# Side-chain swaps in a minibinder against a Sphingobium CheY-like protein

The target was a CheY-like chemotaxis protein from Sphingobium.

Target sequence: MNLATQGGNAAEVLVIDDVEEIVEELLGLLDLLDIPAAGAHSLDQAMRILHGNPTIRVIACDVRLKRESGLEIIDLVHADSGLAGRDLRYIFMTGDSMQSDAIRAHPVLAKPVQPRELVRLLKAMLGREDEA

Starting minibinder: DELSEEELERVKSYIELIEDYPEEGLPELIELGFKLFEKLREEGASSKAIRFYLRLFIKILKKYKRRRRRRRRRRR

Modelled complex:
Amino acid sequence: MNLATQGGNAAEVLVIDDVEEIVEELLGLLDLLDIPAAGAHSLDQAMRILHGNPTIRVIACDVRLKRESGLEIIDLVHADSGLAGRDLRYIFMTGDSMQSDAIRAHPVLAKPVQPRELVRLLKAMLGREDEA
Amino acid sequence: DELSEEELERVKSYIELIEDYPEEGLPELIELGFKLFEKLREEGASSKAIRFYLRLFIKILKKYKRRRRRRRRRRR
Repeated sequence: MNLATQGGNAAEVLVIDDVEEIVEELLGLLDLLDIPAAGAHSLDQAMRILHGNPTIRVIACDVRLKRESGLEIIDLVHADSGLAGRDLRYIFMTGDSMQSDAIRAHPVLAKPVQPRELVRLLKAMLGREDEA
Repeated sequence: DELSEEELERVKSYIELIEDYPEEGLPELIELGFKLFEKLREEGASSKAIRFYLRLFIKILKKYKRRRRRRRRRRR
């Protein structure tokens, strides 16, 4: 498996989804648009990637992961002494219209995710909204 | 796991539009790709069809990106 972030481009976005093909699709889209990103298939893997990639500023996370809720990433980051001081932004992706208070505090995209909407949110969060 | 024949033909026809697009530049091809994605959703295409389209779109544009890198070796 060769999904490693290249050493010359520091990841700015972390994509989290337990479905490998979805991560590959989203990473492929972001690569096409020159948005450096890393992918994770579980919250445990996501936490390791966050620790290894201090440049990540945005997390795009599926709400339903295999055996856990993706919403837990917010609490995991807050509770982690190495990550709690980072100003991370969140986008949640869901195939379900149900809402929780955590989802109301953050942008939510319906699956299958529209590439234009994801890219628009990412550019706004990364401070790139005026780029041509 | 299988796309219907109708869905497959629709995705193929949209991919042909991207492949046949005049060589303008990557931003214009990306915009066309986004518009066709949106059109597929508006037409009620299944999630499988939309994701298949997305994979093909990305593959084609990455190939286009590589071809442009090779042309940069020539002086203008």

All structures and binding effects described here were predicted by computation, not measured in a laboratory.

## E31W+F37M

In the binder's second helix, E31 formed a salt bridge with target R116, and F37 lay against target V113, Q114 and P115. The variant's predicted grip was far looser than that of the starting design, the first incumbent. No reliable bound arrangement emerged, so the cause was uncertain, though losing both an acid and an aromatic ring may have cost too much.

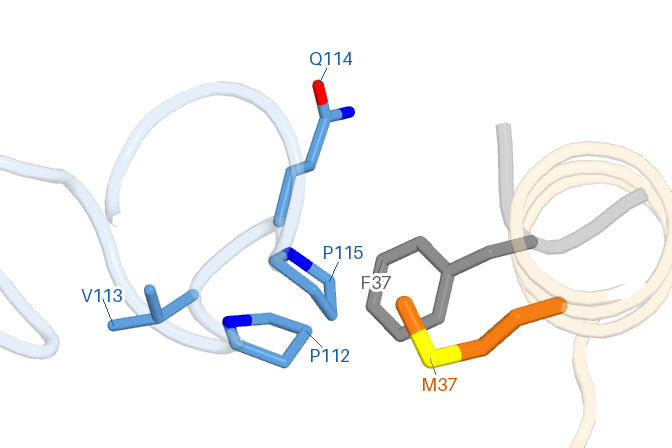
F37M near target P112, V113, Q114 and P115, with the old side chain gray, the new one orange and target residues blue. Dashes in these pictures mark polar contacts in a single prediction; the discussion ignores those that don't recur across predictions.

## F37Y+I58F

These swaps replaced F37, beside target V113 to P115, and third-helix I58, which rested on target G28 and L29. Compared with the incumbent, they produced far looser predicted binding. The complex could not be modelled with confidence. A rigid ring at 58 may have crowded the target helix, but the hydroxyl added at 37 could also have been responsible.

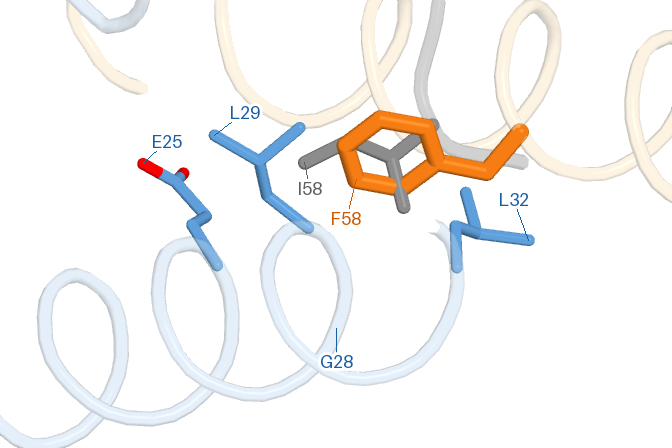
I58F with target E25, G28, L29 and L32.

## L26F+F57I

Binder L26 leaned on target L32, while F57 had no lasting contact. The variant was predicted to bind about as strongly as the incumbent, which stayed. F26 only grazed L32, and I57 made no steady contact. Binder S47 settled against target P112 as binder R41 lost its hydrogen bond to that residue's backbone. Both swapped sites appeared to tolerate another hydrophobic residue.

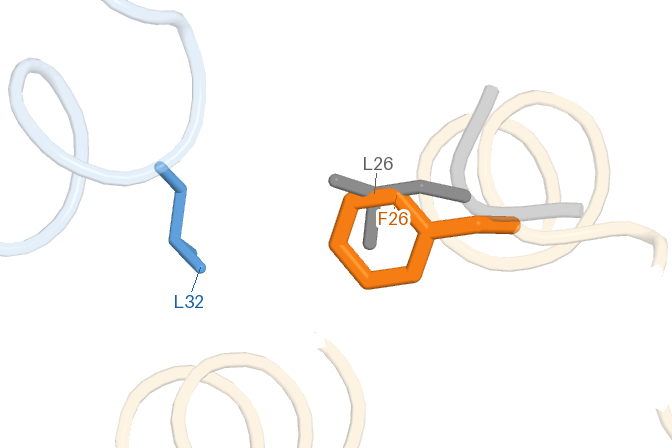
L26F beside target L32.

## K35D+S47E

Binder K35 only brushed target R116, as did S47 with target P112. With these swaps included, the binder was predicted to outbind the incumbent, and both were carried forward. D35 formed a salt bridge with R116, binder E31 added a backbone hydrogen bond to it, and E47 remained marginal. Turning likely repulsion into attraction was a plausible explanation, although neither swap was tested alone.

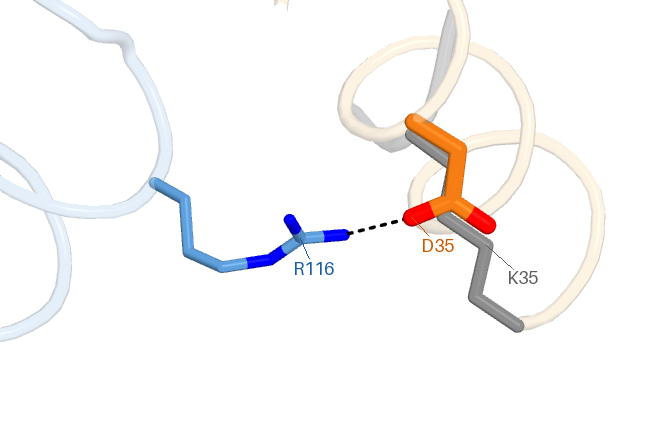
K35D beside target R116.

## L26N+E47Q

In the new incumbent, L26 and E47 made only glancing contact with target L32 and P112, respectively. The variant's modelled grip was much looser than before. N26 lost steady contact, Q47 still skimmed P112, and binder K62 lost its packing on target G28 and D31 and its salt bridge to D31. The swapped residues' own contacts hardly explained this; a polar residue at 26 may have unsettled the binder's helices.

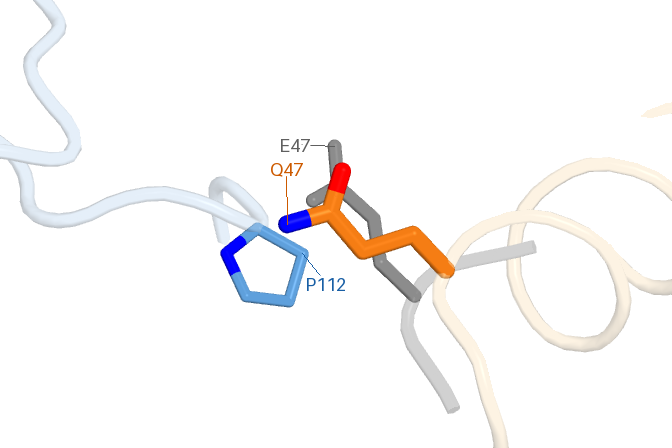
E47Q beside target P112.

## R51K+F57M+L61M

Binder R51 lay along target I22 and E25, forming a salt bridge with E25, while F57 and L61 both touched target L32. Against the incumbent, the swaps produced looser predicted binding. M61 kept its contact, but K51 and M57 had no steady partners, and binder F37 slipped off target V113. Lysine preserved the charge at 51, so arginine's reach and broader hydrogen-bonding tip may have mattered.

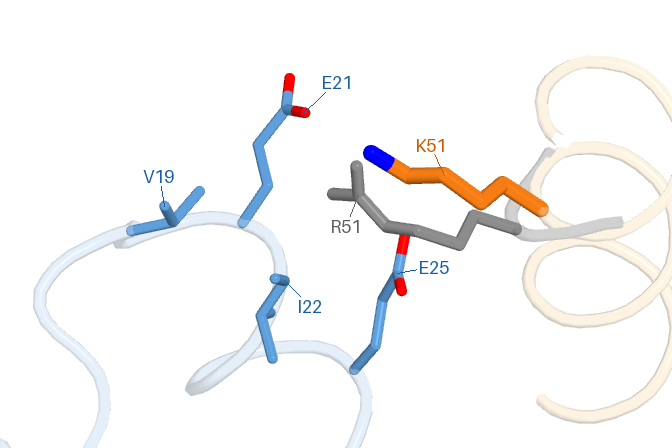
R51K with target V19, E21, I22 and E25.

## E31D+E38K+R51L

Binder E31 and E38 formed salt bridges with target R116, and R51 bridged to target E25 while touching I22. The variant was computed to bind far less strongly than the incumbent. D31 preserved the contacts with R116, but K38 merely grazed target Q114, and L51 kept only I22. Binder K62 also let go of target G28 and D31. Broken charge pairs, with a new positive charge near R116, probably outweighed small packing gains elsewhere.

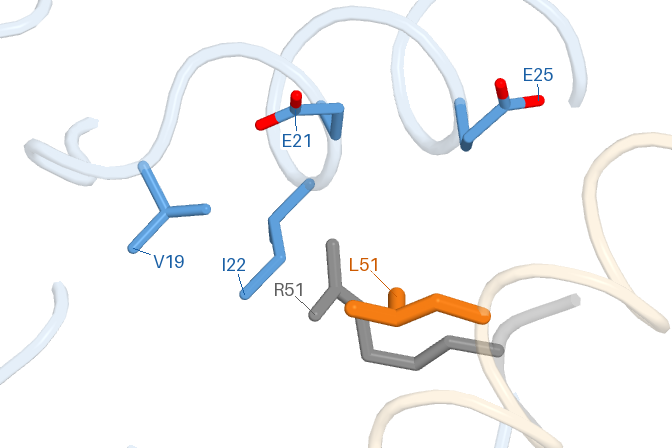
R51L with target V19, E21, I22 and E25.

## L61Y+K65D

Binder L61 rested on target L32, while K65 hydrogen-bonded to that residue's backbone and formed a salt bridge with target D34. With both swaps present, the binder was expected to underperform the incumbent. Y61 still reached L32, but D65 had no stable contact. Aspartate could not donate the hydrogen bond and likely repelled D34.

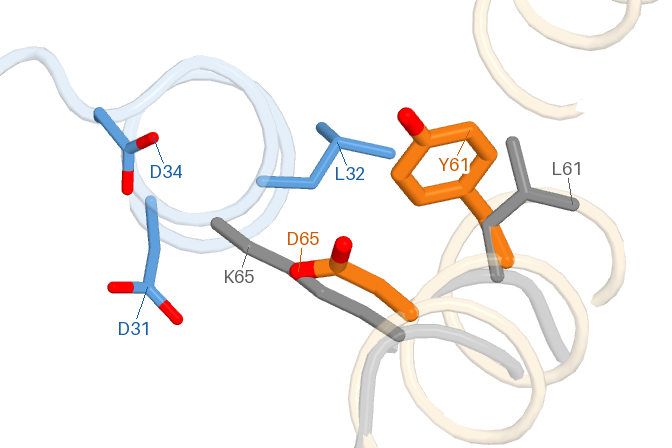
L61Y and K65D with target D31, L32 and D34.

## I30M+L61H

Binder I30 and L61 sat against target L33 and L32, respectively. The variant's predicted grip was far looser than the incumbent's. M30 reached both leucines, and H61 and binder I58 touched L32, but binder K62 stopped packing against target G28 and D31. These contacts did not readily explain so large a drop, though polar histidine may have been a poor partner for leucine.

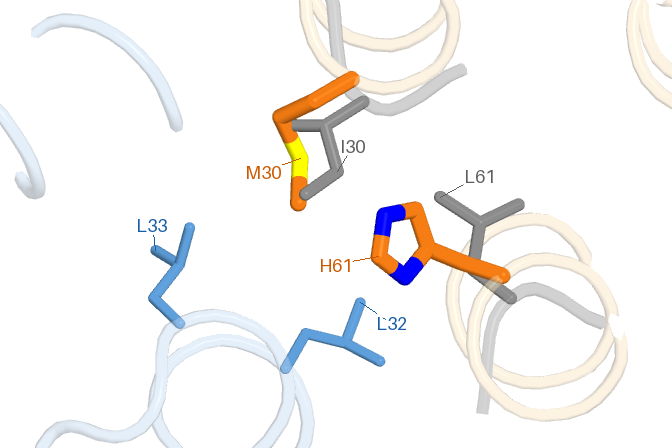
I30M and L61H with target L32 and L33.

## I30V+F37W+I50L

Binder I30 touched target L33, F37 covered target V113 to P115, and I50 met target P112. Compared with the incumbent, the swaps produced tighter predicted binding, and this variant took its place.

V30 and L50 kept their partners, while W37 extended its coverage to P112. Binder F34, R41 and L54 gained packing on target V119, P112 and P115, respectively, although E31 lost its backbone hydrogen bond and R41 left Q114. Tryptophan's broad ring may have suited this proline-rich stretch, but the gain belonged to the swaps as a set.

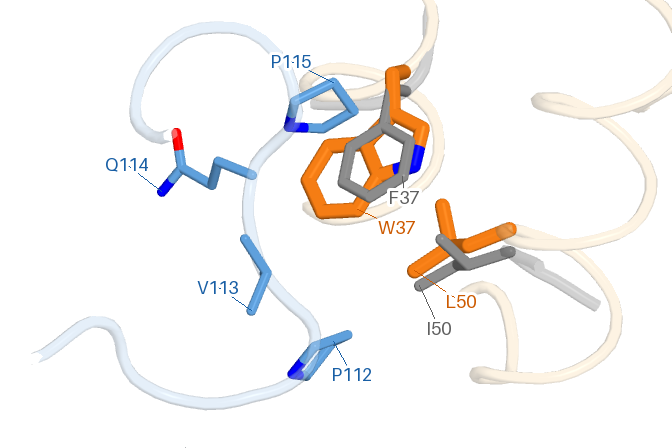
F37W and I50L with target P112, V113, Q114 and P115.

## F34Y+K65Y

Binder F34 nestled among target L29, P115, R116 and V119, and K65 engaged target D34 and the L32 backbone. The variant was predicted to bind less strongly than the incumbent. Y34 retained only P115 and R116, and Y65 found no steady partner. Binder L54 and F57 also lost their packing. The hydroxyl at 34 probably fitted poorly among hydrophobic neighbours, while tyrosine at 65 lacked the charge to pair with D34.

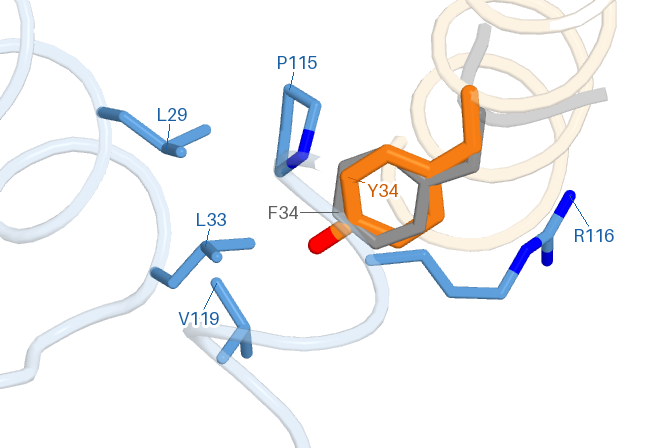
F34Y with target L29, L33, P115, R116 and V119.

## D35W+K62N+K65Y

Binder D35, K62 and K65 formed salt bridges with target R116, D31 and D34, respectively. K62 also lay across target G28 and L32, and K65 bonded to the L32 backbone. Carrying these swaps, the binder was expected to underperform the incumbent. W35 and N62 only skimmed R116 and L32, respectively, and Y65 had no lasting contact. Neutral side chains apparently could not replace the charge pairs.

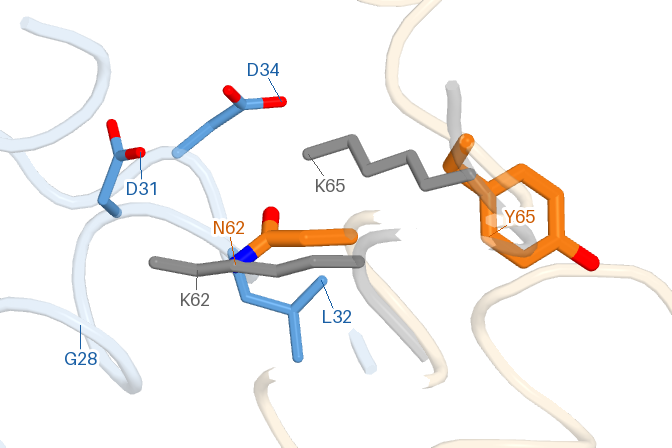
K62N and K65Y with target G28, D31, L32 and D34.

## F34M+E38D+L61M

Binder F34 contacted target L29, P115, R116 and V119, E38 paired with R116, and L61 touched target L32. The variant's modelled grip was looser than before. D38 kept the salt bridge and added a hydrogen bond to target Q114, and M61 stayed on L32. However, M34 lost L29 and V119, and binder L54 and K62 lost packing. Methionine probably filled the space at 34 less well than phenylalanine.

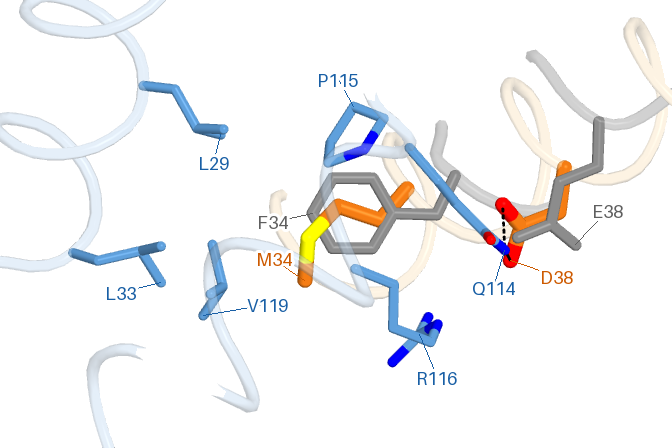
F34M and E38D with target L29, L33, Q114, P115, R116 and V119.

## E47W+R51Y+K62H

Binder E47 grazed target P112, R51 paired with target E25, and K62 bridged to target D31 while lying across G28 and L32. Relative to the incumbent, the swaps produced looser predicted binding. W47 settled on target K111 and P112, while Y51 made only faint contacts. H62 touched D31 and L32 and hydrogen-bonded to the G28 backbone. These contacts apparently did not make up for the lost salt bridges.

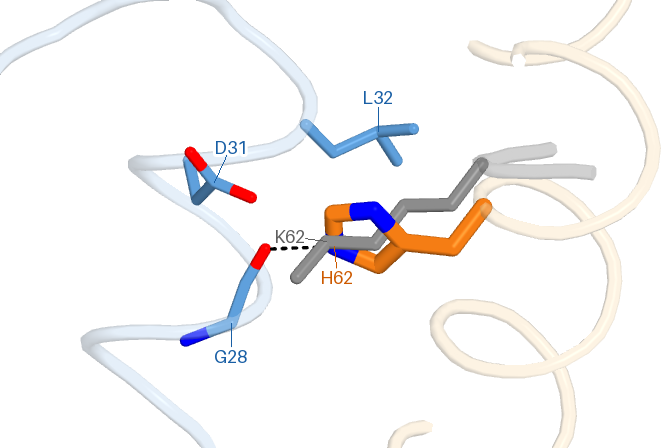
K62H with target G28, D31 and L32.

## L26F+E31D+K59V

Binder L26 brushed target L32, E31 paired with target R116, and K59 had no steady contact. The variant was computed to bind about as strongly as the incumbent and was not kept. F26 rested on target L32 and L33, D31 kept the salt bridge, and V59 stayed uninvolved. Binder F34 lost target V119 and K62 lost target G28, perhaps offsetting the added packing.

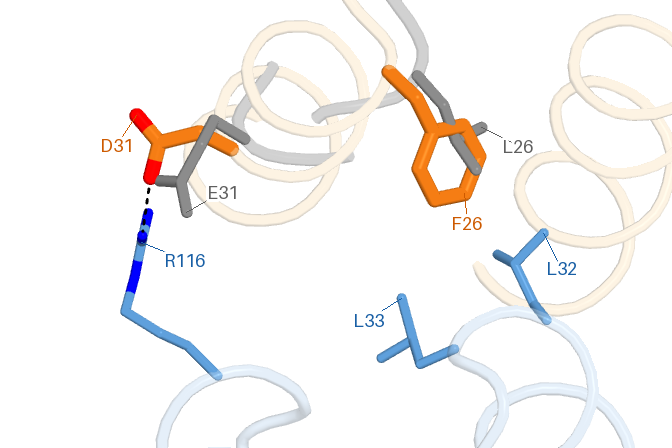
L26F and E31D with target L32, L33 and R116.

## E31D+A49E+K59V

Binder E31 formed a salt bridge with target R116, whereas A49 and K59 had no lasting contacts. With these swaps, the binder was predicted to track the incumbent closely, and the incumbent stayed. D31 kept the bridge and added a backbone hydrogen bond to R116, while binder F34 lost target V119. E49 and V59 remained outside the interface. Either acid appeared to serve at 31.

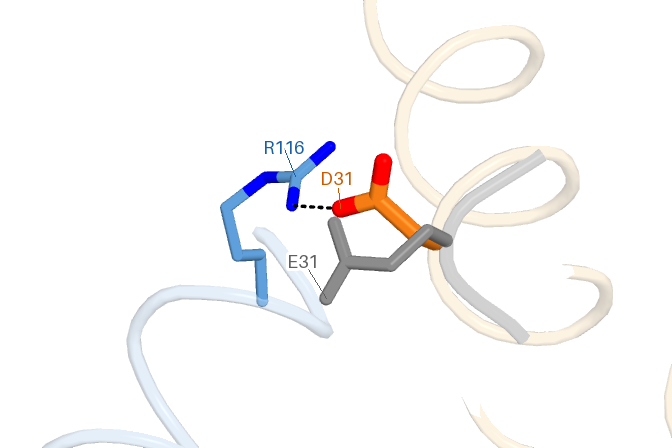
E31D beside target R116.

## The final design and the target's preferences

The best design carried K35D+S47E and I30V+F37W+I50L. Its interface was modelled with confidence, and its predicted binding was far stronger than that of the starting design.

Final minibinder: DELSEEELERVKSYIELIEDYPEEGLPELVELGFDLWEKLREEGASEKALRFYLRLFIKILKKYKRRRRRRRRRRR

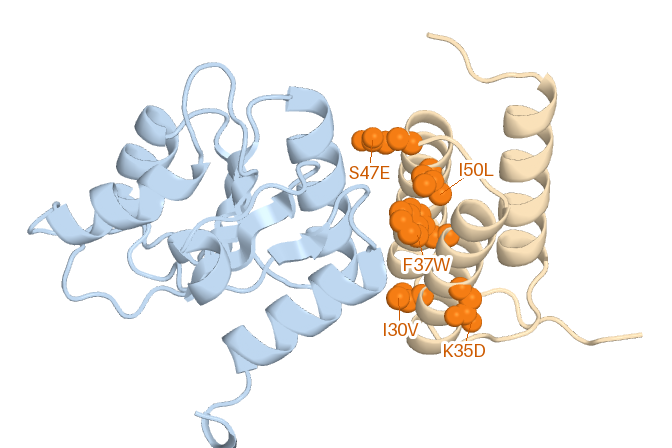
The final complex, with the target pale blue, the binder pale orange and side chains that differ from the start as orange spheres.

The predictions favored a hydrophobic centre flanked by matched charges, although the combined swaps left individual contributions uncertain. Binder F34 fitted among target L29, P115, R116 and V119, while W37, L50 and L54 covered the stretch from P112 to P115, with R41 hydrogen-bonded to the P112 backbone. Binder V30, F57, I58 and L61 covered the target helix from G28 to L33.

Around that centre, the predictions favored acids at binder positions 31, 35 and 38 facing target R116. Target E25 paired with arginines at 51 and 55, the latter never varied, and target D31 and D34 paired with lysines at 62 and 65. Positions 49 and 59 tolerated the swaps tried, and 26 accepted phenylalanine.

The changes to avoid, judging by the variants with weaker predicted binding, were neutralizing or reversing those charges, shortening R51 to lysine, and replacing F34 with tyrosine or methionine. Methionine or tyrosine at 37, phenylalanine at 58, methionine at 30, asparagine at 26 and every replacement of L61 also appeared only in weaker combinations. Added contacts did not improve predicted binding in the variants that gave up salt bridges to the target.